# Nanobody mutations against a Eubacteriales DNA glycosylase

The target is a DNA glycosylase from Eubacteriales, possibly a single domain of it.

Target sequence: MLFLGSVPSVASEKAGFFYMHKTNRFWRILGKIFGENFYDTSIEQKISLLKKHRVALYDSIESCEISGSSDSTIKNVVPADIPALLSLSEIKRIFCVGTASRKYLLEFYPELSPLVSVLPSPSAANAKYSLALLTEIWRAEIAKHFDVL

Starting nanobody, numbered sequentially along the chain: EVQLVESGGGLVQPGGSLRLSCAASGRTLSTYSMAWFRQAPGQEREFVAGIEWYDGSTLYADSVRGRFTNSRDNSKNTLYLQMNSLRAEDTAVYYCAARHRLIGFGVSSEKLYKYWGQGTLVTVSS

This is the structural model for those sequences.
């Protein structure tokens, strides 16, 4: 399965790995869904657990111009080559992490729509959702396609 | 935008050494996996060595393992290929390539690399 973010953030680049902002709930959610300790582990251990569960991570945008950290300020988008990635793998489902991820993926590759599910963003900025609610929404969507706890 | 420029190619005798450099501009390399590919005349381009973005671990093609060392210096935004014990079959144009962070795939698949240098020629001849 592929989890697809929208854009590399400055904070993510500074931290050197995906979803590493202290308040981001991504690793906590995956931990609950797969029954693993994703959150309190090293980057090397996170990668080992992702491999164990056949999880890939990428972004829908290869490069862009951004002012601040908001998706609404994204300009001059260069899309990630998702079709090339699919041709080299047995990825059965793409989970877009947030609506911006889905927007950019389908803007450039509308033919991928049958493989795509959207998940509410794990960012703390998405205050509509508690951790518990996010986890159950993600679990339900992933369980349509894969065995999860 | 990432731009890549290779340098350090040249003519060398068998058993000799060369060091290739790939200077990157436009963005830092810290969130990019990078690799060296090479193409001999009349041959398909092949993987030589690649570095993962998240831990700096390196994968080598079997034909170069033990002879080549791939490394990078993020402070200089530069990827290096130290080539020792060179052989005639190492004669090729060497390309530097980069792709933005990706988890779940190895570094050896050229289809996944978005950014490419112009190449630098290495000739190993007595």
């Amino acid at each position: 399965m592929l989890f697809l973010g929208s854009v590399p953030s400055v904070a993510s680049e500074k931290a050197g790995f995906f979803y590493m902002h202290k308040t981001n709930r991504f690793w906590r959610i995956l931990g609950k869904i797969f029954g693993e300790n994703f959150y309190d582990t090293s980057i090397e251990q996170k990668i080992s657990l992702l491999k164990k569960h056949r999880v890939a991570l990428y972004d829908s945008i290869e490069s862009c111009e951004i002012s601040g950290s908001s998706d609404s300020t994204i300009k001059n988008v260069v899309p990630a080559d998702i079709p090339a990635l699919l041709s080299l793998s047995e990825i059965k489902r793409i989970f877009c992490v947030g609506t911006a991820s889905r927007k950019y993926l389908l803007e450039f590759y509308p033919e991928l729509s049958p493989l795509v599910s959207v998940l509410p963003s794990p960012s703390a900025a998405n205050a509509k959702y508690s951790l518990a609610l996010l986890t159950e929404i993600w679990r339900a969507e992933i369980a349509k396609h894969f065995d999860v706890l | 935008e990432v731009q890549l420029v290779e340098s350090g190619g040249g003519l060398v005798q068998p058993g000799g050494s060369l060091r290739l450099s790939c200077a990157a501009s436009g963005r830092t390399l810290s969130t990019y996996s990078m690799a060296w590919f090479r193409q001999a005349p009349g041959q398909e381009r092949e993987f030589v060595a690649g570095i993962e973005w998240y831990d700096g671990s390196t994968l080598y093609a079997d034909s170069v393992r033990g002879r080549f060392t791939n490394s990078r210096d993020n402070s200089k935004n530069t990827l290096y290929l130290q080539m020792n014990s060179l052989r005639a079959e190492d004669t090729a144009v060497y390309y530097c390539a980069a792709r933005h962070r990706l988890i779940g795939f190895g570094v050896s698949s050229e289809k996944l690399y978005k950014y490419w240098g112009q190449g630098t020629l290495v000739t190993v001849s007595s």

All structures and binding effects here are computed predictions, and none has been tested in an experiment.

## R101->P and K114->R

What happens when R101->P and K114->R are made together in CDR3?

The candidate is predicted to bind far more weakly than its parent, the starting design, and is dropped. The parent's R101 forms a salt bridge with target D59, hydrogen-bonds to S12 and rests against F18, while its K114 lies against target E62. Proline gives up the charge and constrains the backbone, making it the likelier culprit. However, the candidate has no reliable modeled placement, and the two effects cannot be separated.

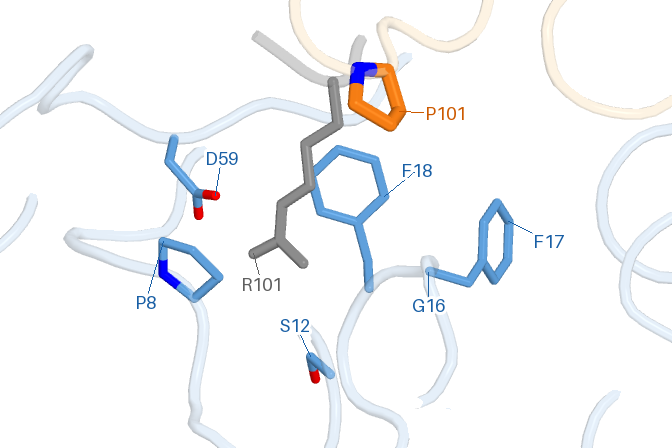
Binder R101->P near target S12, F18 and D59, with the old side chain gray, the new one orange and target residues blue. The close-ups each come from a single predicted structure, whose polar contacts are dashed; some don't hold up in repeat predictions, and the text doesn't count them.

## W53->L and R101->N

How does W53->L in CDR2 fare alongside R101->N?

Predicted binding is much weaker, and the parent stays. Binder W53 covers the target loop formed by G16, F17 and F18. Leucine offers less surface and no aromatic ring, while the short, neutral asparagine cannot replace arginine's salt bridge to target D59. With no dependable model of the complex, either loss could be responsible.

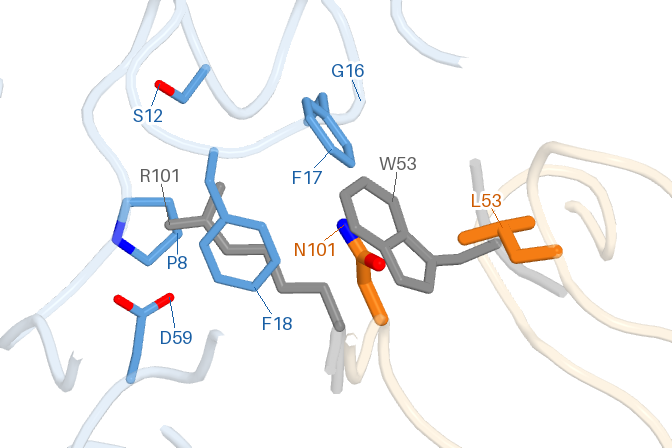
Binder W53->L and R101->N with target S12, G16, F17, F18 and D59.

## G104->A

What does the added methyl group of G104->A do in CDR3?

This candidate is predicted to bind far more weakly and is discarded. Binder G104 only grazes target A56, and the alanine version finds no convincing placement, so contacts explain little. Its neighbor I103 makes a backbone-to-backbone hydrogen bond with L57 on a target strand, and glycine may allow the shape or close approach that this requires.

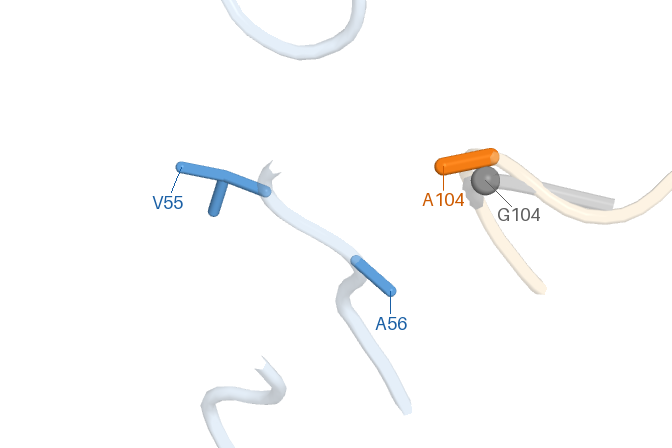
Binder G104->A beside target V55 and A56.

## R101->Q and L112->G

What follows from pairing R101->Q with L112->G in CDR3?

Much weaker binding is predicted, so neither mutation is kept. Glutamine can donate hydrogen bonds but has no charge to offer target D59. Binder L112 normally sits against A84, L85 and L88 on a target helix, and glycine removes that hydrophobic side chain entirely. Both losses could matter, but the modeled complex is too uncertain to apportion them.

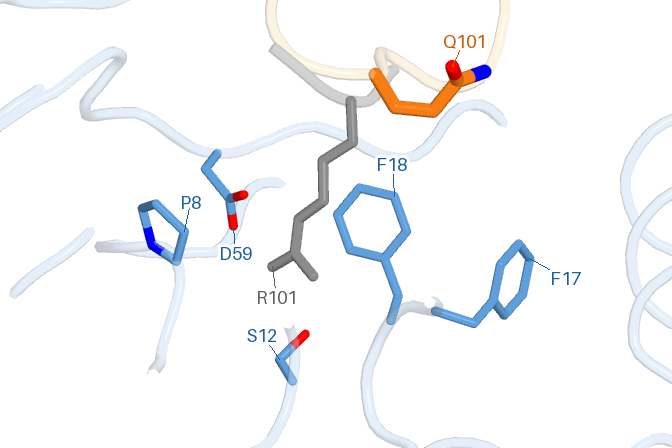
Binder R101->Q near target S12, F18 and D59, with the candidate laid onto the parent's pose.

## Y54->R

How does Y54->R in CDR2 affect the design?

The candidate is expected to bind far more weakly, leaving the parent in place. Binder Y54 lies against target F17 and I47, both nonpolar. A flexible, charged arginine is probably a poor substitute for a flat ring on this surface, although no trustworthy arrangement emerges to show where it would go.

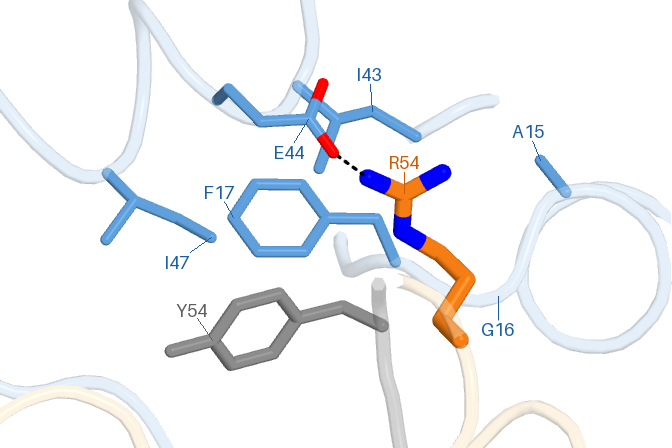
Binder Y54->R near target F17, I43 and I47.

## Y32->R

And what about Y32->R in CDR1?

It is predicted to bind more weakly and is set aside. Binder Y32 makes only glancing contact with target E62. Arginine could in principle pair with that acid, but the candidate has no well-defined bound position. The contacts leave the loss unexplained; the tyrosine may help support the binder's own loops.

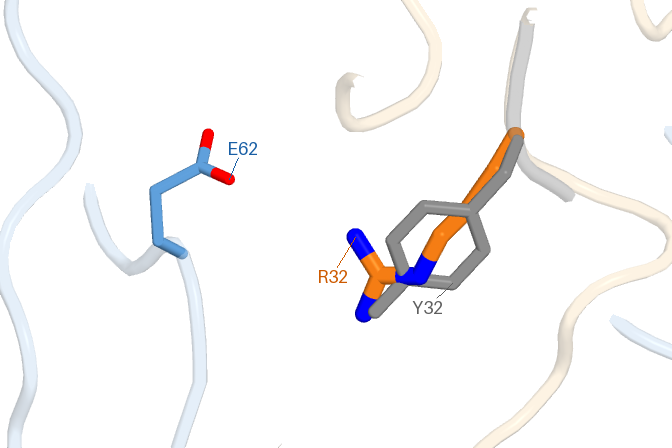
Binder Y32->R beside target E62.

## R101->L and S109->A

What comes of R101->L together with S109->A in CDR3?

The pair is predicted to make binding much weaker and is not carried forward. Leucine could suit target F18 but offers nothing to the polar S12 and D59. Binder S109 merely brushes target L88, so position 101 seems the likelier cause. That remains an inference, since the mutations come together and yield no credible complex.

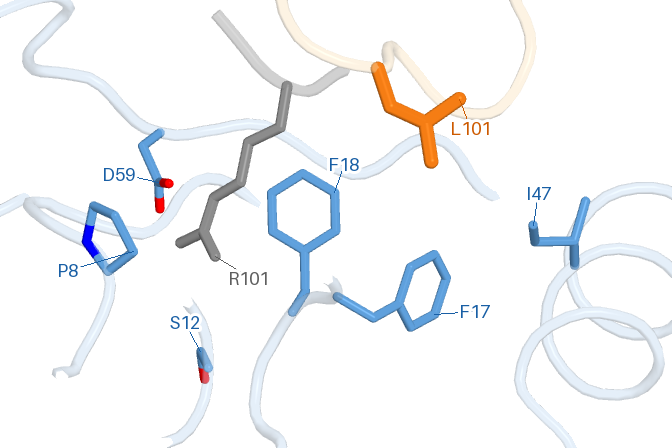
Binder R101->L near target S12, F18 and D59.

## H100->R and R101->K

How do the adjacent CDR3 mutations H100->R and R101->K play out?

The candidate is predicted to bind about as tightly as the parent, which is retained. Binder H100 originally touches target P8 and hydrogen-bonds to E62 through backbone. R100 keeps P8, adds Y58, hydrogen-bonds to the I61 backbone and takes over the salt bridge with D59. K101 pairs with target E13 instead and lies along G16, F17 and F18.

Nearby contacts shift too, with binder W53 leaving target F18 and binder I103 reaching L50. The result suggests that a neighboring position can supply the positive partner for D59.

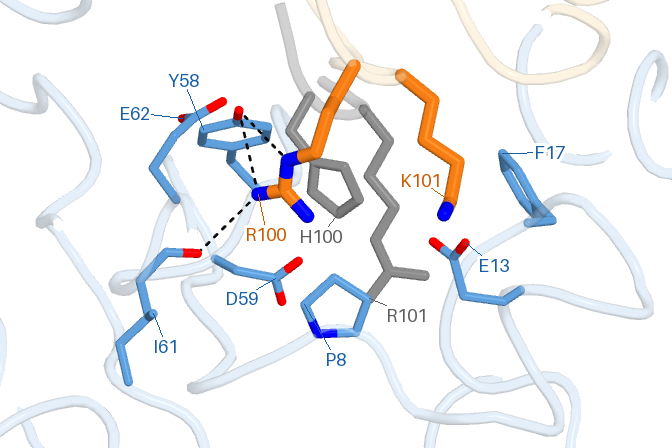
Binder H100->R and R101->K with target P8, E13, F17, Y58 and D59.

## R101->I

What does R101->I do on its own?

Binding is predicted to be far weaker, and the candidate is rejected. It has no reliable placement, but the single mutation shows that changing position 101 is enough to cause a large predicted loss. Branched, nonpolar isoleucine cannot engage target S12 or D59 as arginine does, and this time no new charge next door compensates.

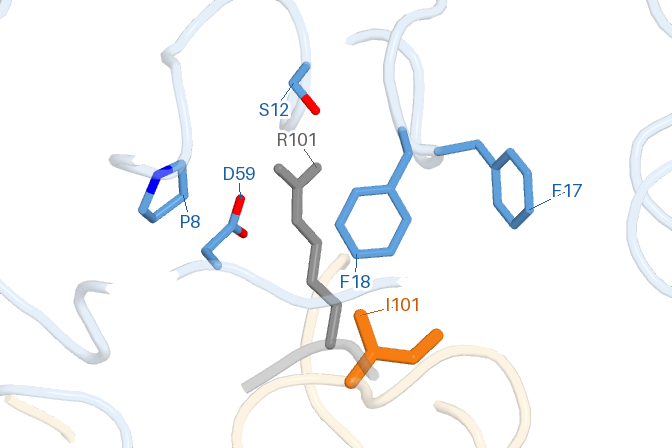
Binder R101->I near target S12, F18 and D59, with the candidate overlaid on the parent's pose.

## S108->D

What is the effect of S108->D in CDR3?

This candidate is predicted to bind more tightly and becomes the parent. Neither serine nor aspartate makes a lasting target contact here. Elsewhere, binder Y54 gains contact with target I43, and binder H100 now touches and hydrogen-bonds to D59. The benefit therefore seems indirect, perhaps through the shape of CDR3.

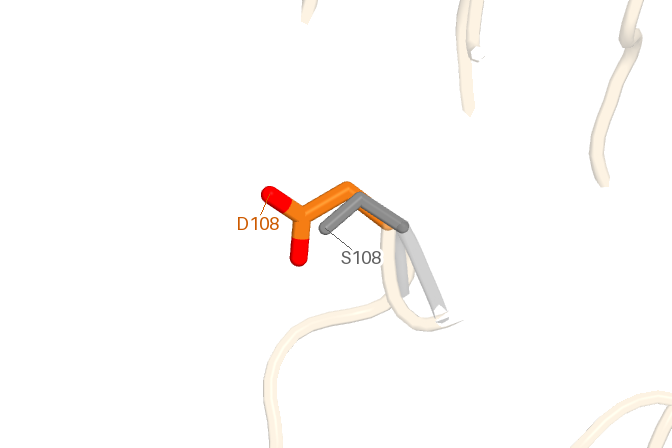
Binder S108->D, with no target residue near enough to be drawn.

## W53->F and G56->D

How does CDR2 respond to W53->F with G56->D?

Tighter binding is predicted, and both mutations pass into the new parent. In the outgoing parent, W53 hydrogen-bonds to the backbone of target G16 and rests on F17 and F18. Phenylalanine loses that bond but lies against all three residues, suggesting that aromatic packing is sufficient. Binder position 56 has no persistent target contact before or after, and binder L112 slips off target A84. Neither mutation can be credited alone.

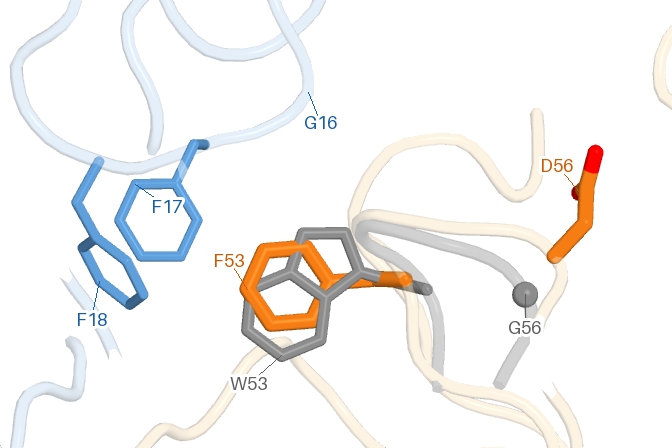
Binder W53->F and G56->D with target G16, F17 and F18.

## R101->K and L102->I

What happens with R101->K and L102->I in CDR3?

The candidate is predicted to bind much more weakly, so the parent stands. K101 keeps target F18 and hydrogen-bonds to the F17 backbone, but loses arginine's P8 contact and D59 salt bridge. Binder H100 also lets go of P8 and its hydrogen bond to D59, and binder F53 leaves F18. I102 touches target Y58 and L85 just as leucine does.

Lysine was tolerated earlier when R100 covered D59, so leaving that acid without a partner is a plausible cause, though isoleucine may contribute.

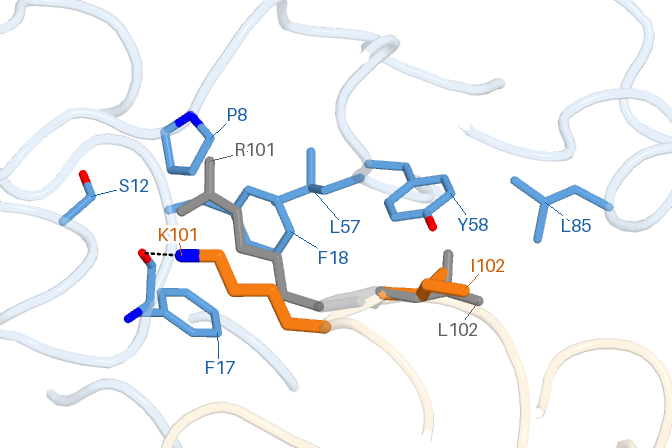
Binder R101->K and L102->I with target P8, F17, F18, Y58 and L85.

## F105->L

What does F105->L change in CDR3?

The design is predicted to bind more tightly, and it takes over as parent. Binder F105 spans target L85, L88, S89 and I91, whereas leucine touches only L88. Meanwhile, binder S30 gains a hydrogen bond to the target E13 backbone, L112 regains target A84, and I103 loses target I47. The smaller side chain may let the rest of the binder settle better, so touching more residues is not necessarily an advantage.

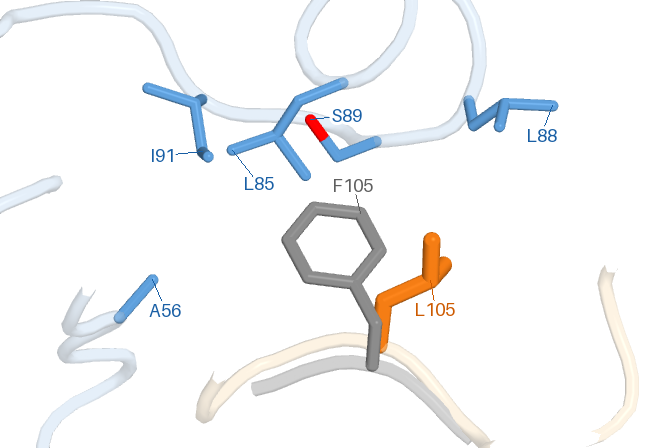
Binder F105->L near target L85, L88, S89 and I91.

## R101->A

How does this parent take R101->A?

Far weaker binding is expected, and arginine stays. Here R101 contacts target P8 and F18, hydrogen-bonds to S12 and pairs with D59. Alanine adds no bulk, yet gives no dependable complex, which points to lost interactions rather than crowding.

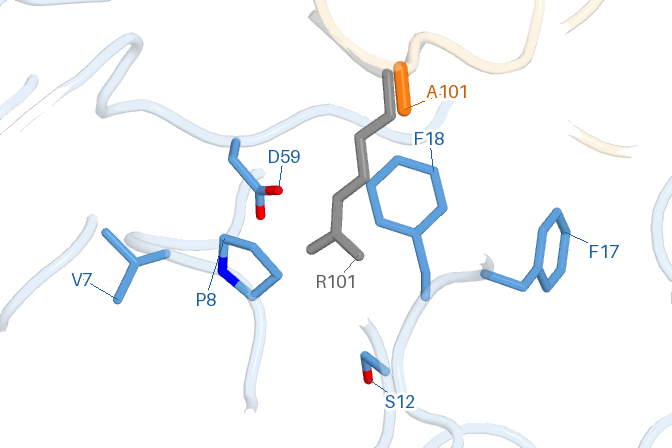
Binder R101->A near target P8, S12, F18 and D59.

## G104->D and S109->A

What results from G104->D combined with S109->A in CDR3?

The candidate is predicted to bind far more weakly and is dropped. Where glycine skims target A56, D104 lightly touches K51, A56, L85 and S89 without forming a salt bridge. A109 sits more firmly on target L88 than serine does, but binder L105 moves from L88 to target R54, and binder S30 loses its hydrogen bond to E13. Given the earlier G104->A result, a side chain at 104 may disturb the loop, although S109->A is never tested alone.

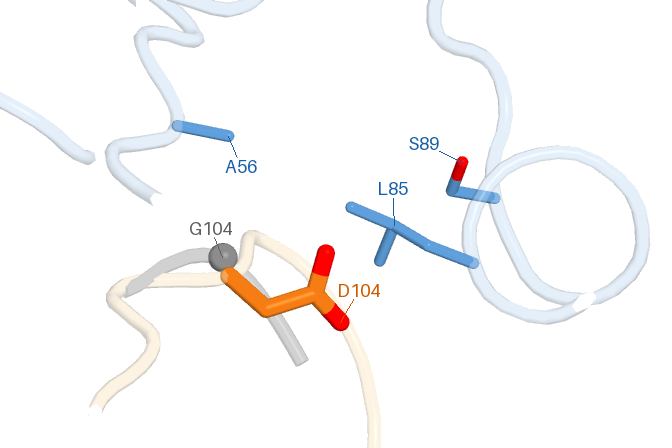
Binder G104->D near target A56, L85 and S89.

## F53->W and L102->G

What about F53->W in CDR2 with L102->G in CDR3?

Predicted binding weakens greatly, and the parent is unchanged. No convincing complex emerges. Tryptophan occupied position 53 in earlier parents, covering the same target loop as phenylalanine, so suspicion falls mainly on L102->G. Glycine removes the side chain that meets target Y58 and L85 and may also loosen CDR3.

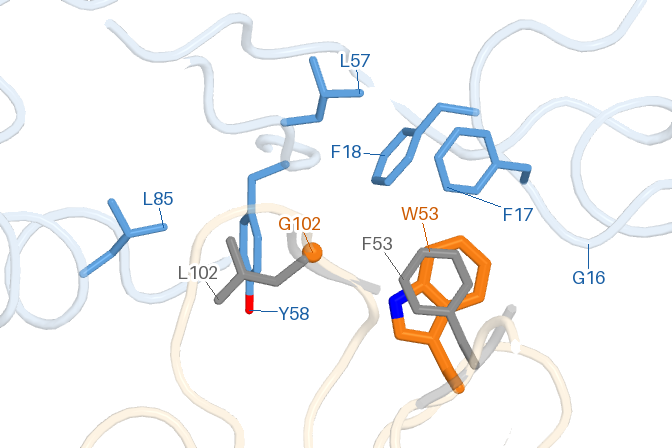
Binder F53->W and L102->G with target G16, F17, F18, Y58 and L85.

## The resulting design

Which design comes out best?

It carries W53->F, G56->D, F105->L and S108->D. It is predicted to bind far more tightly than the starting nanobody, and its interface is modeled with confidence.

Final sequence: EVQLVESGGGLVQPGGSLRLSCAASGRTLSTYSMAWFRQAPGQEREFVAGIEFYDDSTLYADSVRGRFTNSRDNSKNTLYLQMNSLRAEDTAVYYCAARHRLIGLGVDSEKLYKYWGQGTLVTVSS

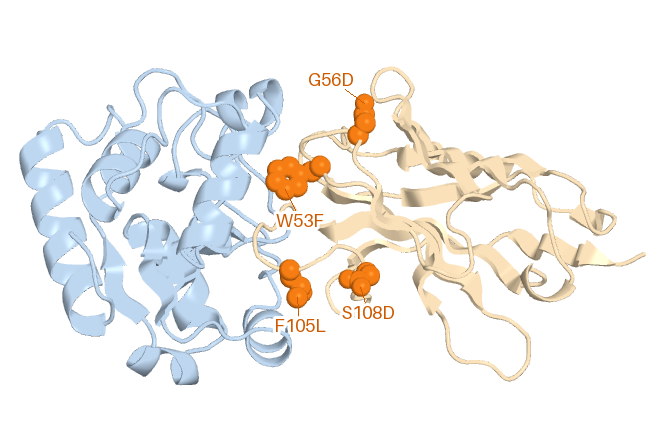
The whole final complex, with the target pale blue, the binder pale orange and side chains that differ from the start as orange spheres.

## What this target wants

What do the predictions favor in a binder?

They favor a positive partner for target D59. Binder R101 provides it while also engaging target P8, S12 and F18, and H100 adds a hydrogen bond to D59. Lysine at 101 holds level only alongside R100.

They also favor hydrophobic cover. Aromatic binder F53 and Y54 lie over target G16, F17, F18, I43 and I47. Binder L102 meets target Y58 and L85, and I103 meets F17, F18 and L57 while pairing with the L57 backbone. On the target helix bearing L88, binder L112 packs closely and leucine is preferred to phenylalanine at 105. Away from the contacts, binder D108 is favored, while D56 is supported only together with F53.

The predictions argue against neutral residues at binder position 101, arginine at 32 or 54, and replacing G104. Reducing L102 or L112 to glycine also looks unfavorable, though each is tested only with another mutation.